Shaping a minibinder against a pentapeptide repeat protein

The starting design is a 65-residue minibinder with two helices joined by a loop. It lies across surface loops of its target, a pentapeptide repeat-containing protein from Paenibacillaceae. Every structure and outcome here is computed, and none is measured in an assay.

Target sequence: MRIHTELTLAEFKELLRSGENHFSNIEVIESGELHDYNLDEVVFEECILTLDFSSSTFRKAKVIDSNIKTCIFANANLSNAEFINNSIEHCIFSHADITGITFVQNSRYSSECTLQDLMELVKE

Starting design: MTEEEYEFLRKLLRLYYQKDYARFKAFKGKELTEEEKEENDKEDEEDFEIIQALFKILDEYKKSQ

Predicted starting complex, target first:
Amino acid sequence: MRIHTELTLAEFKELLRSGENHFSNIEVIESGELHDYNLDEVVFEECILTLDFSSSTFRKAKVIDSNIKTCIFANANLSNAEFINNSIEHCIFSHADITGITFVQNSRYSSECTLQDLMELVKE
Amino acid sequence: MTEEEYEFLRKLLRLYYQKDYARFKAFKGKELTEEEKEENDKEDEEDFEIIQALFKILDEYKKSQ
Repeated sequence: MRIHTELTLAEFKELLRSGENHFSNIEVIESGELHDYNLDEVVFEECILTLDFSSSTFRKAKVIDSNIKTCIFANANLSNAEFINNSIEHCIFSHADITGITFVQNSRYSSECTLQDLMELVKE
Repeated sequence: MTEEEYEFLRKLLRLYYQKDYARFKAFKGKELTEEEKEENDKEDEEDFEIIQALFKILDEYKKSQ
């Protein structure tokens, strides 16, 4: 079993503040909020995240090969983002802007969650 | 709850997420039978209930400090 590098929420926020935008093989497992954050063009690859990103922006972000179960993207701007090959059970996408999103090979409850499924999830 | 108990529960929470990620990676790109899907979904729901309970307990402890 591959073990991720654990970051506290505070450490993760500091890396973002310092300009880091490419995160590989990290985990941030806290009951924590990043409301109204600018995560445009961020890259998460092979990560484990459990964060509340409500009202944050992810324009052109890439979320790839990651476990993002329980993450919240309510009211988030996901325009032109790429969500590829992720586990997304229990995510909330209510009212997110998914204009131009690439949303492929994401798994939800042992089945593919398609873009059409995501279009319904944003209405919830 | 003591600080030692808090740190133990945080470790347990991390182990649940690591277990789940390993399962996701192992089944990546595979076509599951209906029985395998049902078992995986049941395990996911059981894990999620535990995860939610642990988050609640840990959050209440930190707020009480």

The binder's first helix sets R10 and R14 against an acidic patch, Y17 and Y21 around target I48, and F24 near target N86 and S87. The second helix runs from target Y109 and S110, past H90, to S31. Each trial makes a substitution in the binder and compares it with the current lead, initially the starting design.

Trial 1. Binder R14 forms salt bridges with target E6 and E27 and rests against I29. What does R14→L do?

Result: The variant is a poorer predicted binder, and R14 stays. The model cannot place it reliably, so its contacts are unknown. Losing the positive charge between the glutamates is a plausible cause.

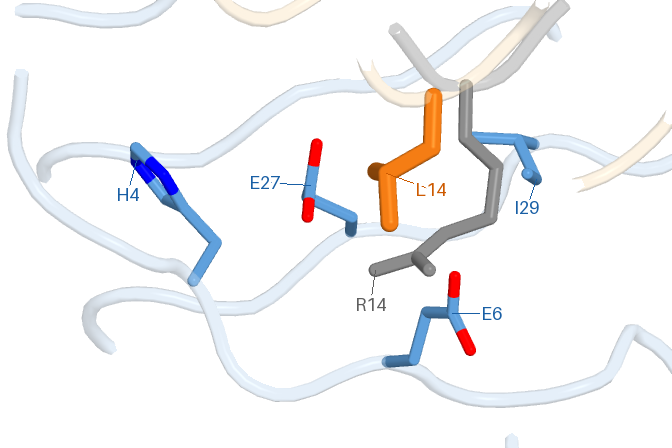
Close-up of R14→L with target H4, E6, E27 and I29, showing the old side chain in gray, the new one in orange and target residues in blue. Each close-up shows one of several predicted models, with close polar atoms joined by dashes; the text follows the consensus of the predictions, so the two can differ.

Trial 2. Binder F55 lies against target E30, S31 and T50. How does F55→H fare?

Result: It ranks higher and becomes the current lead. H55 hydrogen-bonds to S31, and a polar ring probably suits this polar patch better than phenylalanine. The first helix also adjusts: R14 gains a hydrogen bond to the target H4 backbone, while R10 and Y17 lose theirs to the I29 backbone and T70.

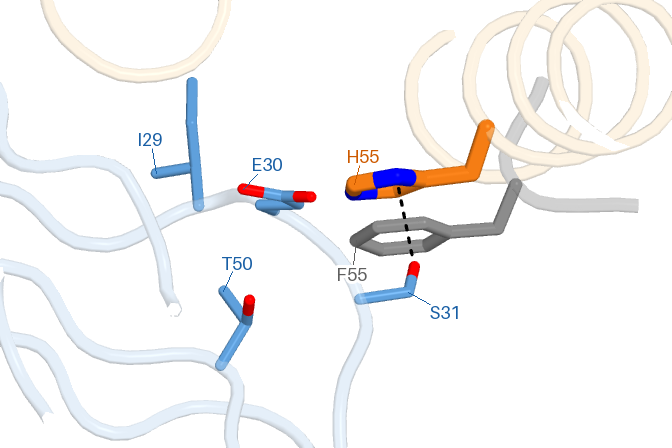
Close-up of F55→H with target I29, E30, S31 and T50.

Trial 3. Binder D59 only grazes target S31. What follows from D59→N?

Result: The predicted effect is negative, and D59 is kept. N59 does hydrogen-bond to S31, so the contacts do not explain the decline. A new bond alone is no guarantee of improvement.

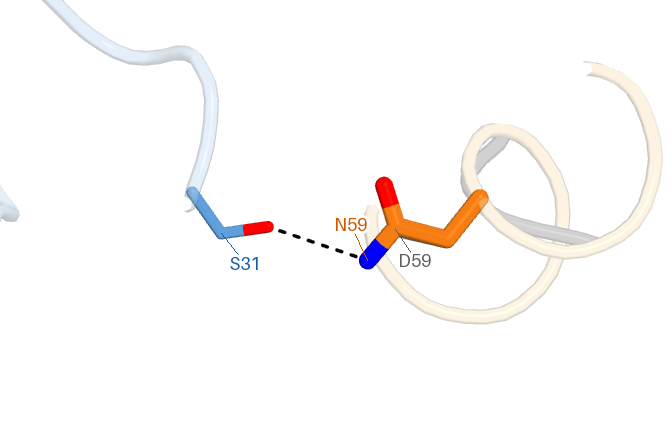
Close-up of D59→N with target S31.

Trial 4. Binder H55 hydrogen-bonds to target S31. What happens with H55→L?

Result: Leucine is inferior by the score, so histidine remains. L55 merely brushes I29 and S31 and has no polar group to offer the serine. Like the comparison with phenylalanine, this suggests that the position favors a hydrogen-bonding side chain.

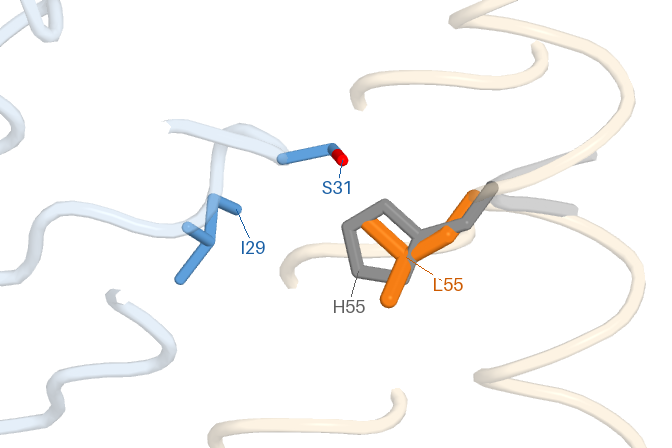
Close-up of H55→L with target I29 and S31.

Trial 5. Binder F48 sits against target T70 and H90. How does F48→W compare?

Result: The substitution is predicted to be damaging and is set aside. W48 touches K69 and T70 but no longer H90. The larger ring may be unable to settle where phenylalanine does.

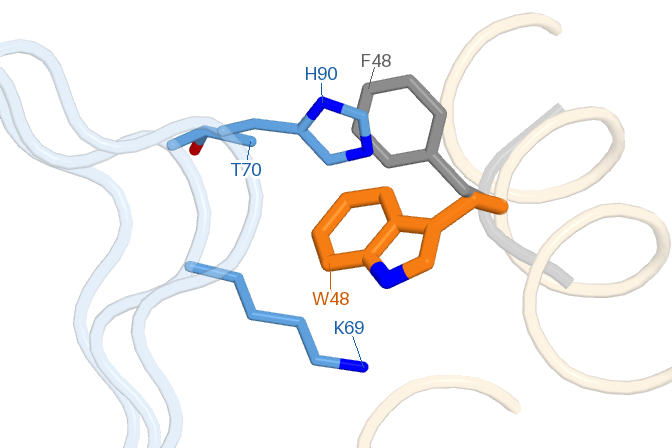
Close-up of F48→W with target K69, T70 and H90.

Trial 6. In the current lead, binder F24 rests on target N86 and S87. What is the effect of F24→H?

Result: It is predicted to be tolerated, ranking about the same, and the lead keeps F24. H24 leans on K69 and hydrogen-bonds to it and to S87. Binder D44 and E45 pick up contacts with target Y109, while Y21 loses touch with target S66 and N67. The gains and losses may cancel.

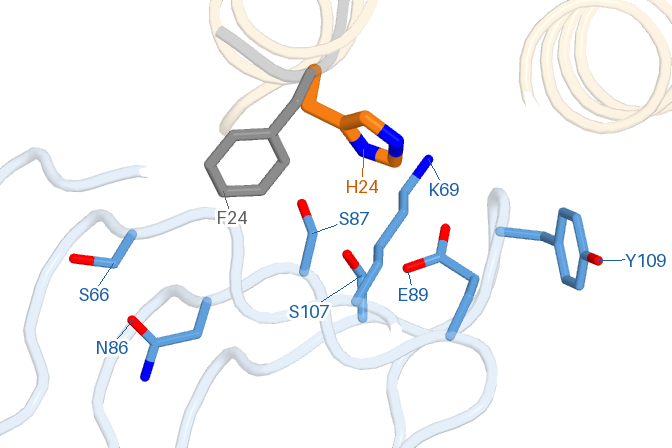
Close-up of F24→H with target S66, K69, N86, S87, E89, S107 and Y109.

Trial 7. Binder F48 spans target T70 and H90. What comes of F48→L?

Result: This variant ranks lower and is dropped. L48 keeps H90 but loses T70, and a new hydrogen bond from binder E45 to H90 does not make up the difference. Leucine seems too small to cover both residues.

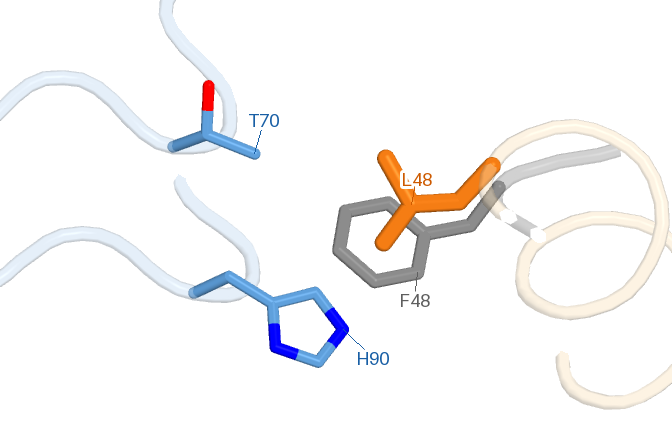
Close-up of F48→L with target T70 and H90.

Trial 8. Binder F24 lays its ring on target N86 and S87. How does F24→L perform?

Result: It is a far poorer predicted binder, so F24 stays. L24 meets N67 and S87 but leaves N86, and binder Y21 loses target S66. Since histidine is tolerated here, a flat aromatic ring probably matters more than hydrophobicity alone.

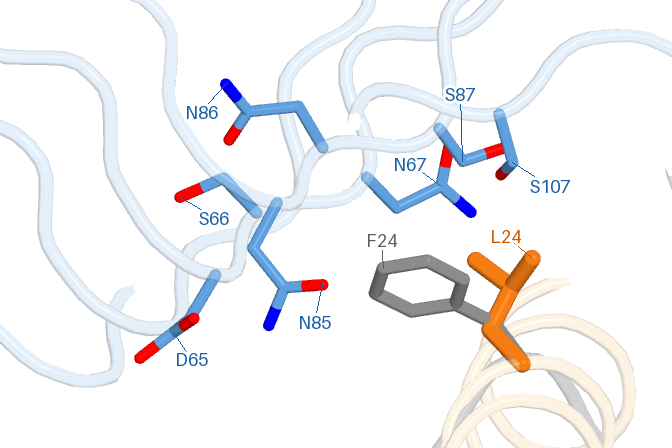
Close-up of F24→L with target D65, S66, N67, N85, N86, S87 and S107.

Trial 9. With binder F48 still against target T70 and H90, what does F48→T bring?

Result: The predicted effect is strongly negative, and the lead is unchanged. The short threonine reaches only H90. Tryptophan, leucine and threonine each give up one of phenylalanine's partners, which suggests that touching T70 and H90 together is what counts.

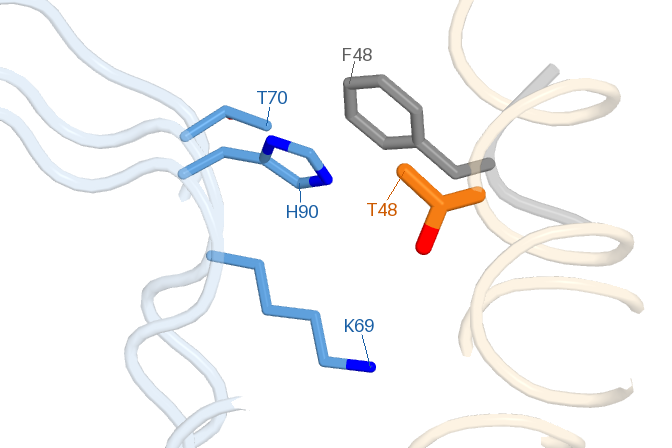
Close-up of F48→T with target K69, T70 and H90.

Trial 10. Binder Y21 nestles among target H4, I48, S66 and N67 and hydrogen-bonds to the D65 backbone. Where does Y21→F rank?

Result: It ranks lower, and tyrosine is retained. F21 keeps the same neighbors and still touches D65, but lacks the hydroxyl to bond with it. That lost hydrogen bond is the likely cost.

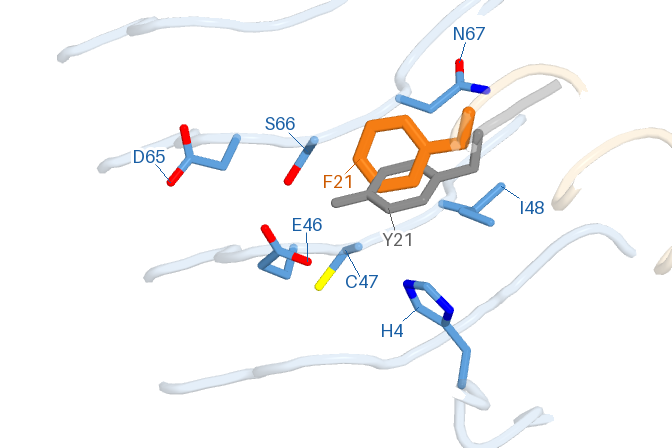
Close-up of Y21→F with target H4, E46, C47, I48, D65, S66 and N67.

Trial 11. Binder Q18 hydrogen-bonds to target H4 and E27 in the current lead. What does Q18→W change?

Result: Tryptophan is far inferior by the score and is not kept. W18 still bonds to E27 but only presses against H4, and binder R14 loses its bond to the H4 backbone. The bulky ring probably disturbs a polar network that the slimmer glutamine fits.

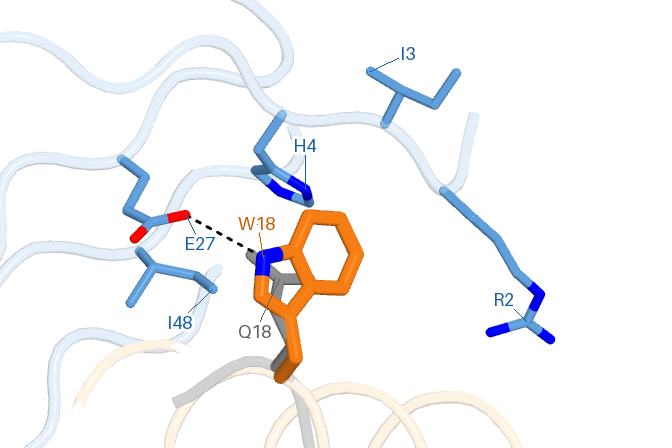
Close-up of Q18→W with target R2, I3, H4, E27 and I48.

Trial 12. Binder D59 makes only faint contact with target S31. How does D59→F turn out?

Result: It is predicted to be damaging, so aspartate remains. F59 finds no lasting partner on the target. Both this and asparagine remove a negative charge, which may matter here, although the contacts do not show why.

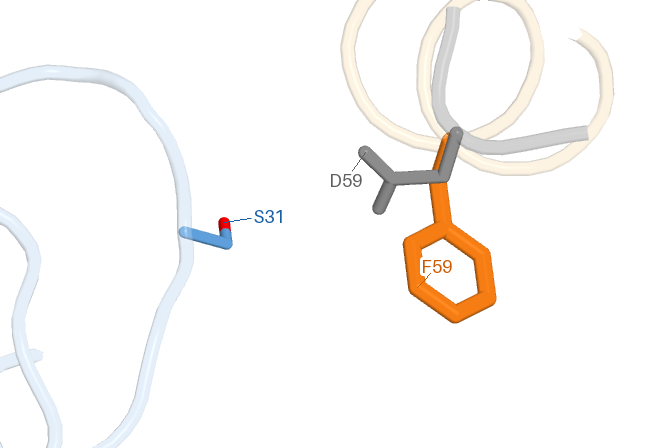
Close-up of D59→F with target S31.

Trial 13. Binder K28, in the connecting loop, forms a salt bridge with target D65 and touches N85. What about K28→R?

Result: The predicted effect is neutral, and the lead keeps lysine. R28 makes the same contacts, so either long, positively charged side chain appears to serve.

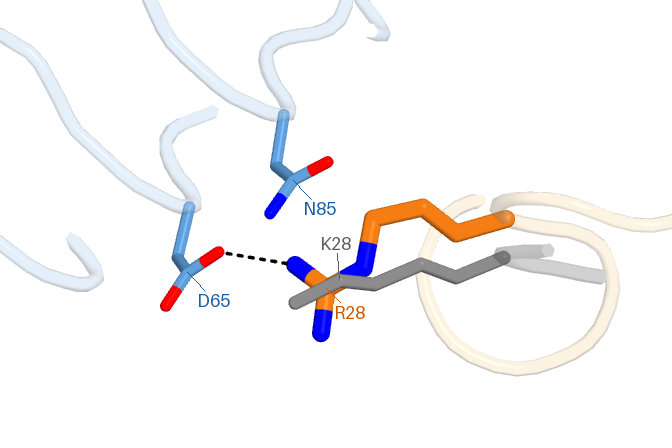
Close-up of K28→R with target D65 and N85.

Trial 14. Binder D41 lies against target Y109 and hydrogen-bonds to S110. What is the outcome of D41→N?

Result: The variant is a better predicted binder and becomes the current lead, carrying H55 with it. N41 preserves those contacts and adds a hydrogen bond to the Y109 backbone. An amide can donate a hydrogen to a backbone carbonyl, which a charged aspartate cannot, and this may explain the gain.

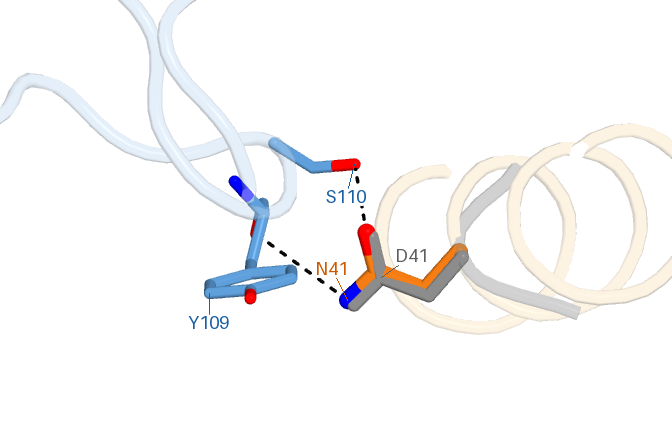
Close-up of D41→N with target Y109 and S110.

Trial 15. Binder Y17 covers target I29, I48 and T50. How does Y17→L measure up?

Result: Its rank is about unchanged, and Y17 stays. L17 holds both isoleucines, while binder H55 takes over T50 and bonds to the I29 backbone. Binder R14 loses its salt bridge to target E6. Hydrophobic contact with the isoleucines seems to be the main job of position 17.

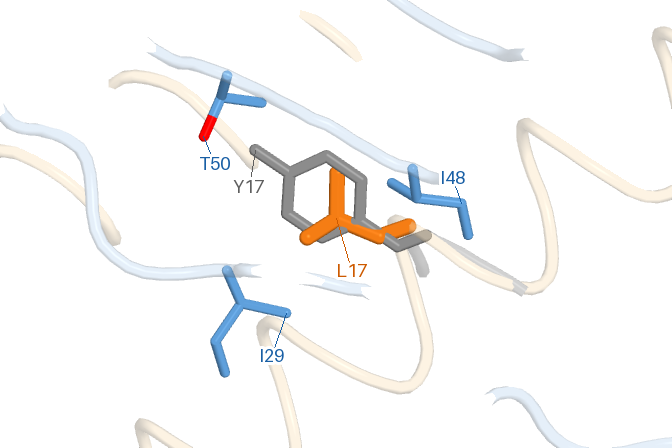
Close-up of Y17→L with target I29, I48 and T50.

Trial 16. Binder D44 forms a salt bridge with target K69 and sits near the similarly charged E89. What does D44→I do?

Result: It is predicted to be advantageous and joins the current lead. I44 rests against Y109, binder N41 gains a bond to the target S110 backbone, and Q18 now touches target I3. Relief from repulsion by E89, together with nonpolar contact on the tyrosine, probably outweighs the lost salt bridge.

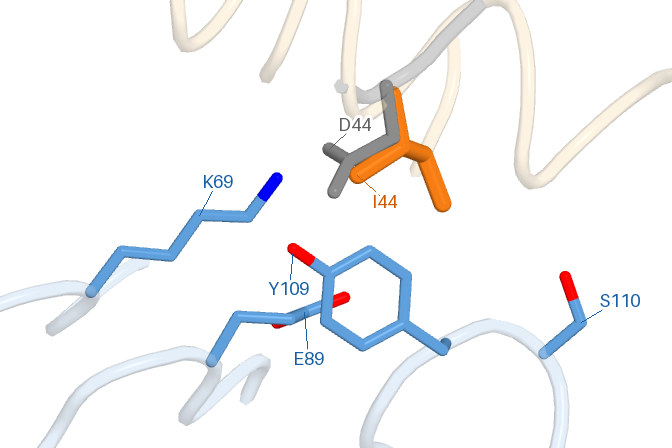
Close-up of D44→I with target K69, E89, Y109 and S110.

The best design overall carries F55→H + D41→N + D44→I. It ranks far higher than the start, and its interface is predicted with confidence.

Final design: MTEEEYEFLRKLLRLYYQKDYARFKAFKGKELTEEEKEENNKEIEEDFEIIQALHKILDEYKKSQ

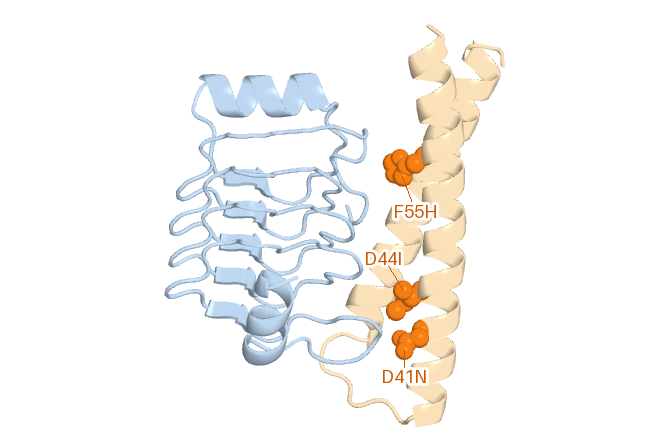
The whole final complex, with the target in pale blue, the binder in pale orange and the side chains that differ from the start as orange spheres.

What does this target want from a binder? On the first helix and loop, the predictions favor arginine at 14 for target E6 and E27, glutamine at 18 for H4 and E27, and tyrosine at 21, whose hydroxyl reaches the D65 backbone. Position 24 suits an aromatic ring, either phenylalanine or histidine. Tyrosine or leucine at 17 can cover target I29 and I48, and lysine or arginine at 28 can pair with D65.

On the second helix, they favor asparagine at 41 and isoleucine at 44 against the target's Y109 and S110 loop, and phenylalanine at 48 across T70 and H90. Histidine is preferred at 55 and aspartate at 59, though in the final model H55 has no clear target contact and it is D59 that bonds to S31.

The predictions argue against leucine at 14, 24 or 55, tryptophan at 18, removing the hydroxyl at 21, and a larger or smaller side chain at 48. They also disfavor aspartate at 41 and 44, even though at 44 it supplies a salt bridge.